# Nanobody variants against a polymerase beta nucleotidyltransferase domain

The target is a bacterial polymerase beta nucleotidyltransferase domain-containing protein.

Target sequence: MEKNLKVNDEYKILLEKELKRIVQNIKLNYNPNKIILFGSLADGKPSRESDIDLIVIKETKENPWKRIEKVDCFIDHSIPVELLVYTPEEIEERIRMNDFFVKEILEKGKVLYER

Starting nanobody, numbered sequentially along the chain: EVQLVESGGGLVQAGDSLRLSCTASGRTFGNFSFAWFRQAPGKEREFVSVIHWSKGTTDYADSVRGRFSISADSAKNTVYLQMNSLKPEDTAVYYCAVRIGSSPRYRGTEIFYYHWGQGTQVTVSS

Predicted complex (target, then binder):
């Protein structure tokens, strides 16, 4: 029991270190408008199965596939990362459409970077 | 840009087998996952199965587990869905979709799938 709690604390520290590194890489190399953390890590309840869940908001004319390819290149996948890349306009449209998933990210997510 | 083309749909009898194909044009980057979704008339589109391209790991909706099998042929840039023991409930338009990542948590969350095929009809008569 004590060994398992110590391992979970070590994993949380690793997640936070990797998150900081990933955010810095995206910030410096992609220059997005905003980066939001969502999911269990944003809720403060990480477990051994936790991913790093990020939405990157960037004003761009590139199609969605090219955006996510670019951002994925800045991520070392030693920790599982789930990635969304959208424009501000696309986020606004999803809100107007009552996209519950996007609305929860914006409501409960943790803003890690905003330009 | 990636394009996805599904084929192999058709009309079959309950208990029959059918194999769907999804051929991708463009490069895969190893961290891609390819999924099948389906949409029955009057229903929301639902997750069927997913395969991670480089890891080969697979996942299935409970309703198809044990009957359907997903696989990939990297030489042909093609993902297959082998559908055995088909039931009338399997009648739907089947869509191939692609995302980056492999998390089971978001397997059925459509916002993660940036590219979709046009769909192929599967009809299972009793």
């Amino acid at each position: 029991m004590e060994k398992n709690l110590k391992v979970n604390d070590e994993y949380k520290i690793l997640l936070e270190k990797e998150l900081k590194r990933i955010v810095q890489n995206i910030k410096l190399n992609y220059n997005p408008n905003k980066i939001i953390l969502f999911g269990s890590l944003a809720d403060g309840k990480p477990s051994r199965e936790s991913d790093i869940d990020l939405i990157v908001i960037k004003e761009t004319k590139e199609n969605p596939w090219k955006r996510i390819e670019k951002v994925d290149c800045f991520i070392d996948h030693s920790i599982p990362v789930e990635l969304l890349v959208y424009t501000p306009e696309e986020i606004e449209e999803r809100i107007r459409m009552n996209d519950f998933f996007v609305k929860e990210i914006l409501e409960k997510g943790k803003v890690l970077y905003e330009r | 840009e990636v394009q996805l083309v599904e084929s192999g749909g058709g009309l079959v009898q309950a208990g029959d087998s059918l194999r769907l194909s999804c051929t991708a044009s463009g490069r895969t980057f190893g961290n891609f996952s390819f999924a099948w979704f389906r949409q029955a008339p009057g229903k929301e589109r639902e997750f069927v199965s997913v395969i991670h391209w480089s890891k080969g790991t697979t996942d299935y909706a409970d309703s198809v587990r044990g009957r359907f099998s997903i696989s990939a042929d990297s030489a042909k840039n093609t993902v297959y869905l082998q559908m055995n023991s088909l039931k009338p409930e399997d009648t739907a338009v089947y869509y191939c979709a692609v995302r980056i990542g492999s998390s089971p948590r978001y397997r059925g969350t459509e916002i993660f799938y940036y590219h979709w095929g046009q769909g192929t009809q599967v009809t299972v008569s009793s």

Every structure and outcome here is a computational prediction, not a measurement.

## 1. p.Thr109Phe/p.Phe112Leu

The p.Thr109Phe/p.Phe112Leu variant is predicted to weaken affinity severely. In the starting binder's CDR3, Thr109 rests against target Phe101, while Phe112 contacts target Glu82, Leu84 and Phe101. The variant has no reliably modelled binding position. Added bulk at 109 or the lost ring at 112 could disrupt their shared packing, but the pair cannot be separated. The starting design remains the running best.

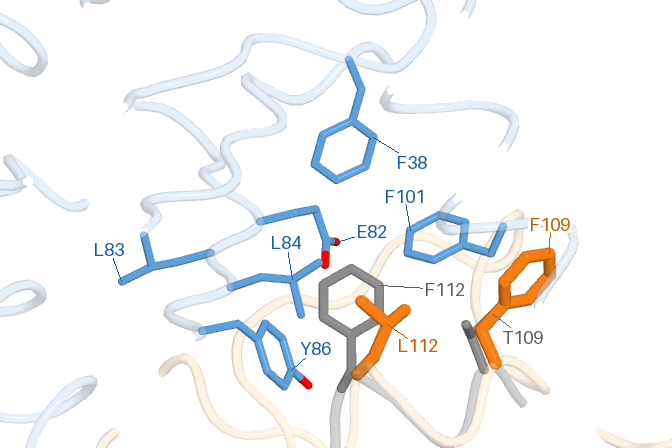
Mutations p.Thr109Phe/p.Phe112Leu near target Glu82, Leu84 and Phe101, with old side chains gray, new ones orange and target residues blue. Throughout, dashed lines are the polar contacts of just the one model drawn; the discussion ignores those that don't recur across predictions.

## 2. p.Tyr106Phe

Predicted affinity following p.Tyr106Phe turns out lower. Binder Tyr106, in CDR3, lies against target Phe38, Asp53, Glu82 and Phe101 and hydrogen-bonds to Asp53. Phenylalanine keeps the packing but lacks the hydroxyl that makes this bond. The hydroxyl therefore seems valuable, plausibly because a partly covered carboxylate needs a polar partner. Tyr106 stays.

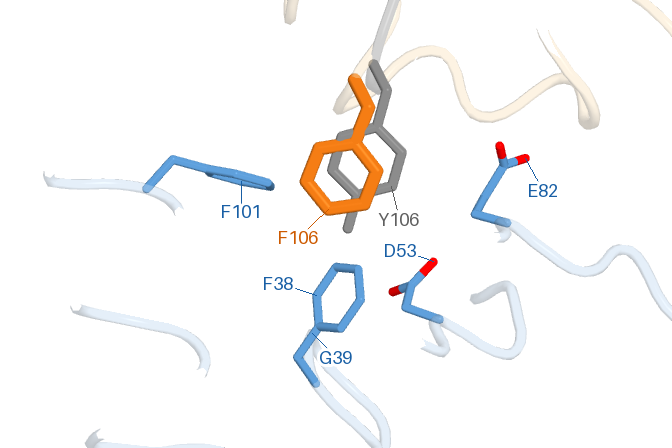
Mutation p.Tyr106Phe with target Phe38, Asp53, Glu82 and Phe101.

## 3. p.Ile111Val/p.Phe112Trp

The p.Ile111Val/p.Phe112Trp variant is computed to destabilize binding. At CDR3 position 111, the shorter valine keeps the backbone hydrogen bond to target Tyr86 and the packing with Tyr86, Arg94 and Phe101, but no longer reaches Leu84. Trp112 adds target Phe38 and Leu83 to the old contacts.

Nearby, binder Ser103 loses its hydrogen bond to target Asp51, and binder Tyr114 loses its interactions with target Val85 and Tyr86. The redistributed bulk may unsettle the loop, though neither mutation can be blamed alone. Both are dropped.

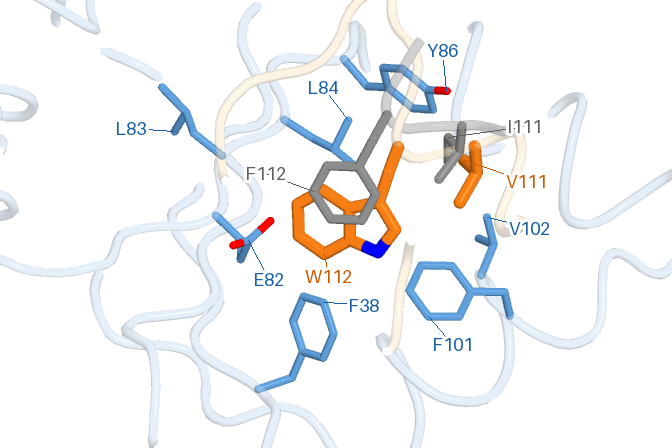
Mutations p.Ile111Val/p.Phe112Trp with target Phe38, Leu83, Leu84, Tyr86 and Phe101.

## 4. p.Phe29Arg

In the p.Phe29Arg variant, predicted recognition of the target is intact. Binder Phe29, in CDR1, leans on Glu69 of a target helix. Arginine could in principle pair with that acid, yet it forms no lasting contact. The original packing appears to contribute little, and without a gain the running best is unchanged.

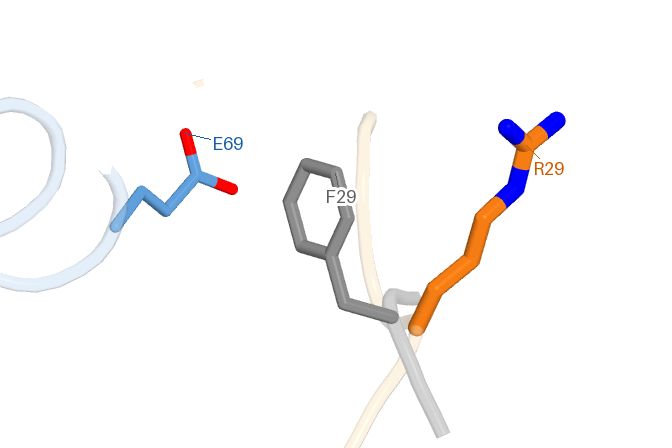
Mutation p.Phe29Arg with target Glu69.

## 5. p.Thr109Tyr

Engineered into the running best, p.Thr109Tyr preserves predicted binding. Tyrosine contacts target Phe101 just as threonine does, although the binder loses the Ser103 hydrogen bond to target Asp51 and the Phe112 contact with target Glu82. Position 109 can thus hold a ring, which casts suspicion on p.Phe112Leu in variant 1 without isolating it. Thr109 is retained.

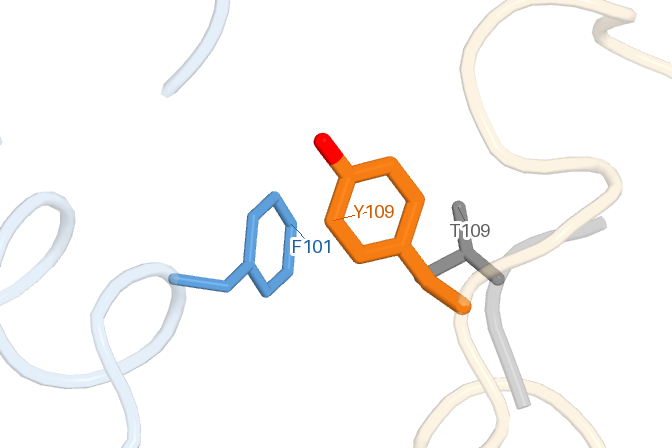
Mutation p.Thr109Tyr with target Phe101.

## 6. p.Gly101Ser

The predicted outcome of p.Gly101Ser is no real change in binding. Binder Gly101, in CDR3, only grazes target Glu82, and serine just brushes Val81. Among the surrounding shifts, binder Asn31 meets target His77 and binder Phe29 leaves target Glu69. A small polar side chain seems to fit here without finding a useful partner. Glycine stays.

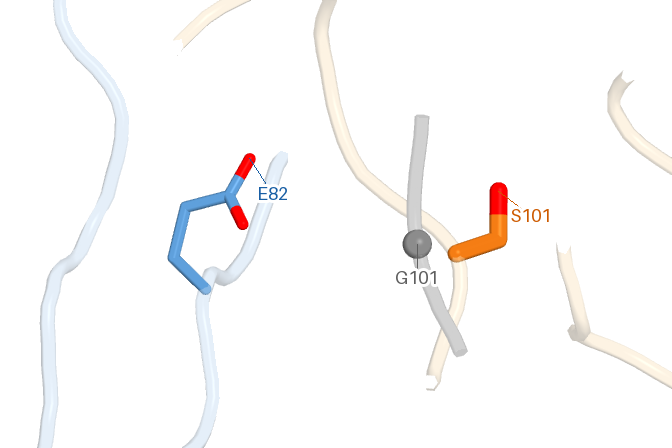
Mutation p.Gly101Ser with target Glu82.

## 7. p.Phe29Leu

The p.Phe29Leu mutation leaves predicted affinity about as it is. Leucine keeps the contact with target Glu69 and also reaches Asp72, but a hydrocarbon side chain offers little to two acids. With phenylalanine, arginine and leucine faring alike, binder position 29 looks permissive. The starting design is still the running best.

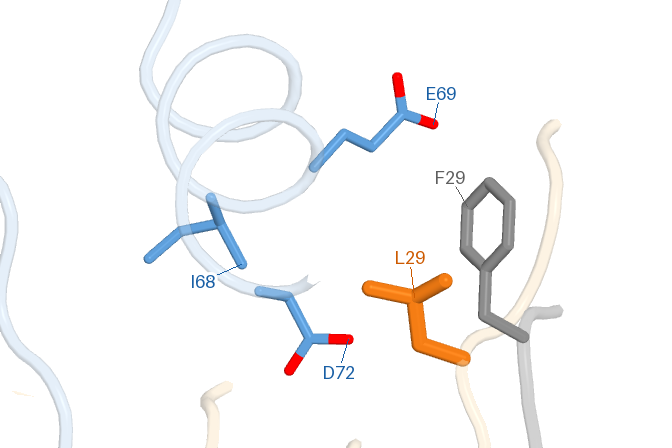
Mutation p.Phe29Leu with target Ile68, Glu69 and Asp72.

## 8. p.Tyr114Trp

Predicted affinity following p.Tyr114Trp turns out higher. Binder Tyr114, late in CDR3, packs against target Pro64, Trp65, Ile68 and Tyr86 and hydrogen-bonds to the Val85 backbone. Tryptophan keeps the helical patch of Pro64, Trp65 and Ile68 but gives up the rest.

Binder Phe32 now also reaches target Ile68, and binder Ile100 reaches target Leu83, while Ile111 and Phe112 slip away from target Leu84 and Glu82, respectively. A more hydrophobic side chain probably suits this nonpolar patch well enough to outweigh the lost bond. The variant becomes the running best.

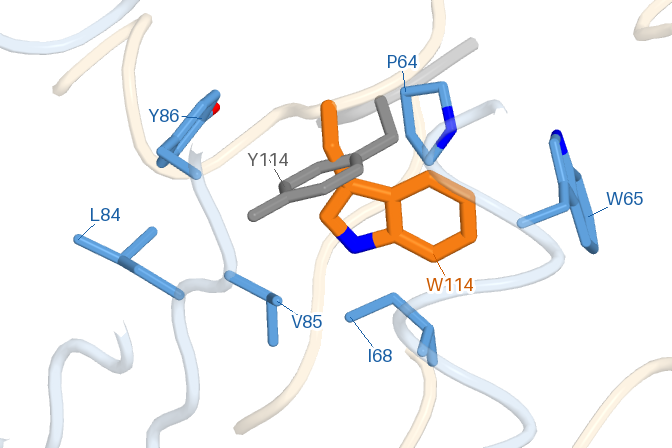
Mutation p.Tyr114Trp with target Pro64, Trp65, Ile68, Val85 and Tyr86.

## 9. p.Arg27Tyr

The p.Arg27Tyr mutation is computed to destabilize binding. Binder Arg27, in CDR1, only skims target Trp65 and Glu69, and tyrosine makes no persistent contact. Elsewhere, binder Phe32 loses target Trp65 and Ile68, and binder Ile100 loses target Leu83, although Ile111 and Phe112 regain their earlier contacts. The cost may be indirect, with the ring altering how CDR1 sits. Arg27 stays.

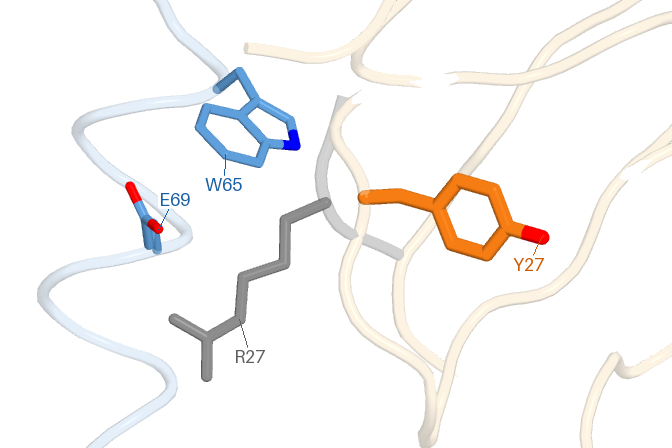
Mutation p.Arg27Tyr with target Trp65 and Glu69.

## 10. p.Phe32Met/p.Trp114Met

In the p.Phe32Met/p.Trp114Met variant, modelled recognition of the target is intact. In CDR1, Met32 keeps target Trp65 but loses Ile68. Met114 keeps target Pro64 and Ile68, leaves Trp65 and extends to Leu84, Val85 and Tyr86. Binder Ala24 and Phe34 pick up contacts with target Trp65.

Flexible nonpolar chains apparently can replace the rings as a pair, suggesting that hydrophobic coverage matters more here than aromaticity. The running best keeps Phe32 and Trp114.

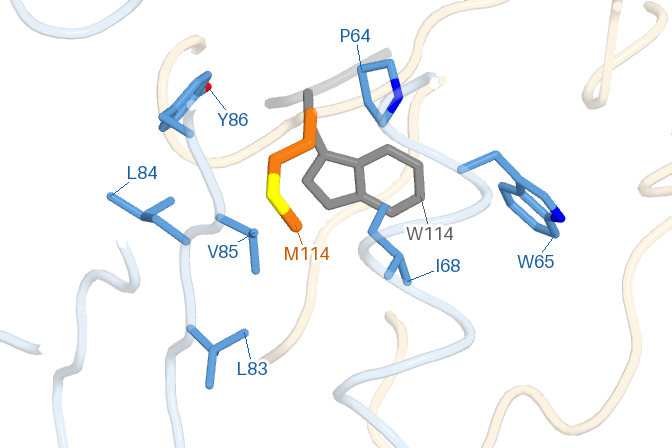
Mutation p.Trp114Met with target Pro64, Trp65, Ile68, Leu84, Val85 and Tyr86.

## 11. p.Ile100Leu

Engineered into the running best, p.Ile100Leu loosens predicted binding. Binder Ile100, in CDR3, contacts Ile68 on the target helix and Leu83 on a target strand. Leucine keeps both and adds Asp72, so no lost contact explains the result. Isoleucine branches closer to the backbone, which may fit the space better or favor an extended loop conformation. It is retained.

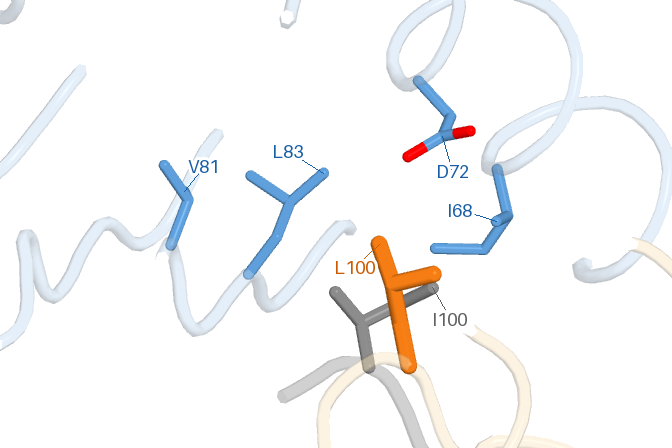
Mutation p.Ile100Leu with target Ile68, Asp72 and Leu83.

## 12. p.Thr109Ile/p.Trp114Tyr

The predicted outcome of p.Thr109Ile/p.Trp114Tyr is a loss of binding. Ile109 still touches target Phe101. The restored Tyr114 contacts target Pro64 and Ile68 and hydrogen-bonds to the Leu83 backbone, but misses Trp65. The contacts that binder Asn31, Phe32 and Ile100 gain in variant 8 disappear too. That earlier comparison makes the reversion the likelier cause, although Ile109 is not tested alone. Neither mutation is kept.

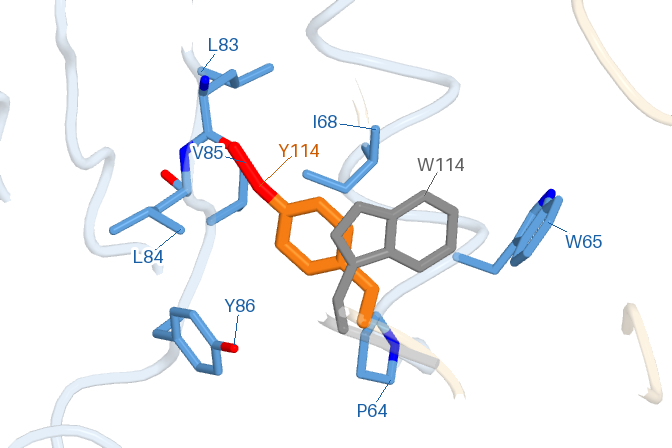
Mutation p.Trp114Tyr with target Pro64, Trp65, Ile68 and Leu83.

## 13. p.Arg27Gly

The p.Arg27Gly mutation leaves predicted affinity essentially as it is. Glycine gives up arginine's faint contacts with target Trp65 and Glu69. Binder Phe29 shifts from target Glu69 to Trp65, and binder Asn31 gains a hydrogen bond to target Asp72. Since the arginine side chain seems dispensable, variant 9 probably suffers from the added tyrosine itself. The running best is unchanged.

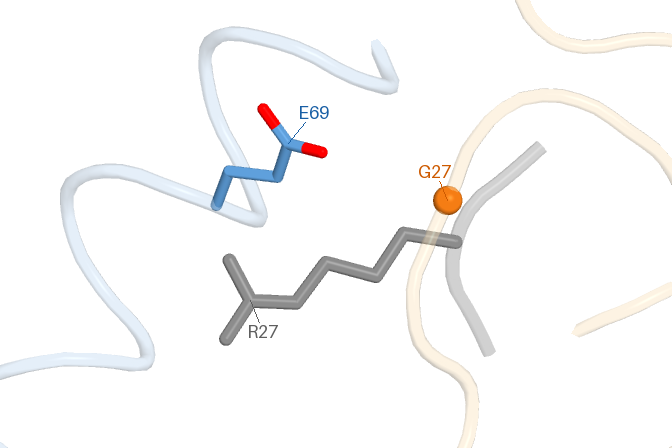
Mutation p.Arg27Gly with target Glu69.

## 14. p.Tyr106Trp

Predicted affinity following p.Tyr106Trp turns out lower. Tryptophan reproduces tyrosine's packing with target Phe38, Asp53, Glu82 and Phe101, and even hydrogen-bonds to Asp53. The contacts alone do not account for the decline. Taken with variant 2, it suggests that the site needs both a donor and the particular size and geometry of tyrosine, which stays.

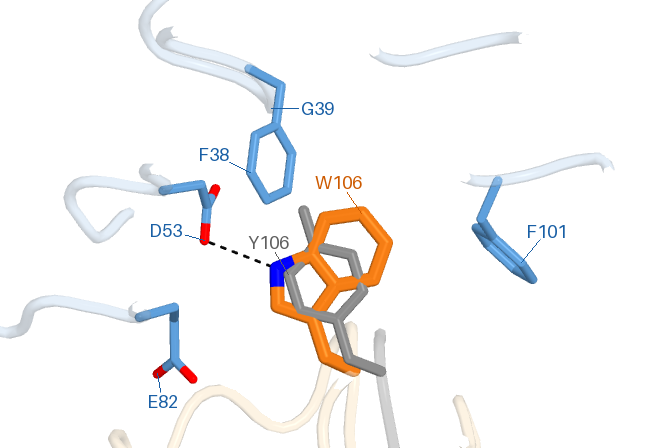
Mutation p.Tyr106Trp with target Phe38, Asp53, Glu82 and Phe101.

## 15. p.Asn31Arg/p.Ser102Asn

The p.Asn31Arg/p.Ser102Asn variant is computed to stabilize binding. Binder Asn31, in CDR1, touches target His77 and hydrogen-bonds to the Val81 backbone. Arginine instead forms a salt bridge with target Asp72, packs against Ile75 and hydrogen-bonds to the backbone of Ile75, Asp76 and Ile79. Its long, positive side chain is well suited to an acid beside a loop offering carbonyl oxygens.

In CDR3, Asn102 keeps serine's backbone hydrogen bond to target Glu82. The contacts point toward Arg31 as the source of the gain, but neither mutation is tested alone. Both join Trp114 in the running best.

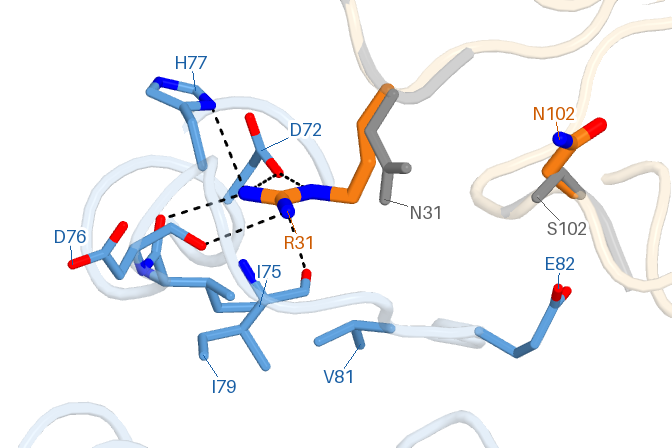
Mutations p.Asn31Arg/p.Ser102Asn with target Asp72, Ile75, Asp76, His77, Ile79 and Glu82.

## 16. p.Arg99Asn

In the p.Arg99Asn variant, predicted recognition of the target is far poorer. Binder Arg99, in CDR3, forms a salt bridge with target Glu82, a strand residue also engaged by binder Asn102, Ser103 and Tyr106. With the shorter, neutral asparagine, the binder cannot be placed on the target with any confidence. The charge pair probably anchors this part of the loop, and Arg99 stays.

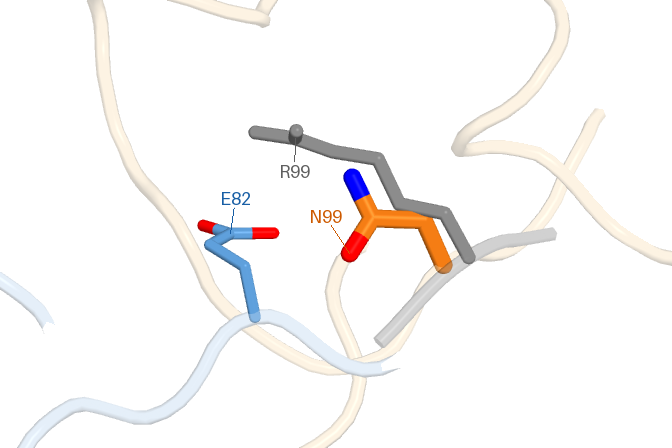
Mutation p.Arg99Asn with target Glu82.

## 17. p.His115Lys

Engineered into the running best, p.His115Lys loosens predicted binding. Binder His115, at the end of CDR3, lies against target Trp65, whereas lysine holds no stable contact. Binder Phe32 also loses target Ile68, and binder Ile111 trades target Val102 for Leu84. A flat ring probably suits the tryptophan surface better than a mobile, charged chain. His115 is retained.

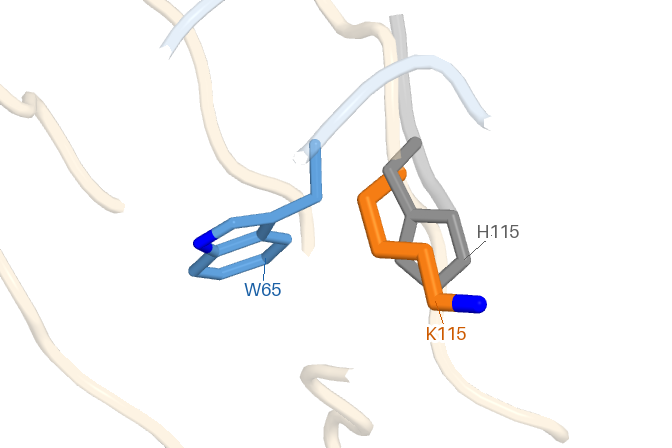
Mutation p.His115Lys with target Trp65.

## The final design

The best design overall is variant 15, carrying p.Asn31Arg/p.Ser102Asn/p.Tyr114Trp. It is predicted to bind far better than the starting nanobody, and its interface is modelled with moderate confidence.

Final sequence: EVQLVESGGGLVQAGDSLRLSCTASGRTFGRFSFAWFRQAPGKEREFVSVIHWSKGTTDYADSVRGRFSISADSAKNTVYLQMNSLKPEDTAVYYCAVRIGNSPRYRGTEIFYWHWGQGTQVTVSS

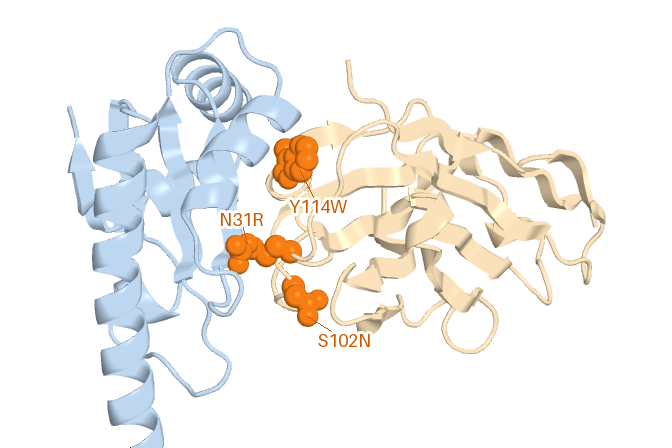
The final complex, with the target pale blue, the binder pale orange and side chains that differ from the start as orange spheres.

## What this target wants from a binder

The predictions favor hydrophobic coverage of the target helix at Pro64, Trp65 and Ile68. Binder Trp114 outperforms tyrosine there, supported by Phe32, Ile100 and His115, and methionines at 32 and 114 are tolerated together. On the target surface formed by Phe38, Leu84, Tyr86 and Phe101, they favor keeping binder Ile111 and Phe112, although these are changed only in double variants.

The target's acids call for well-placed partners: binder Arg99 for Glu82, the Tyr106 hydroxyl for Asp53 and, in a variant that also carries Asn102, Arg31 for Asp72 and the adjoining loop. Proximity to an acid is not enough, as arginine at 29 shows.

Binder positions 29, 101 and 109 accept the single mutations tried but gain nothing. The predictions argue against removing Arg99, replacing Tyr106 with another aromatic residue, or introducing Leu100, Lys115 or Tyr27. Even a conservative mutation that keeps every contact can lower predicted affinity, so side-chain shape deserves as much attention as chemical class.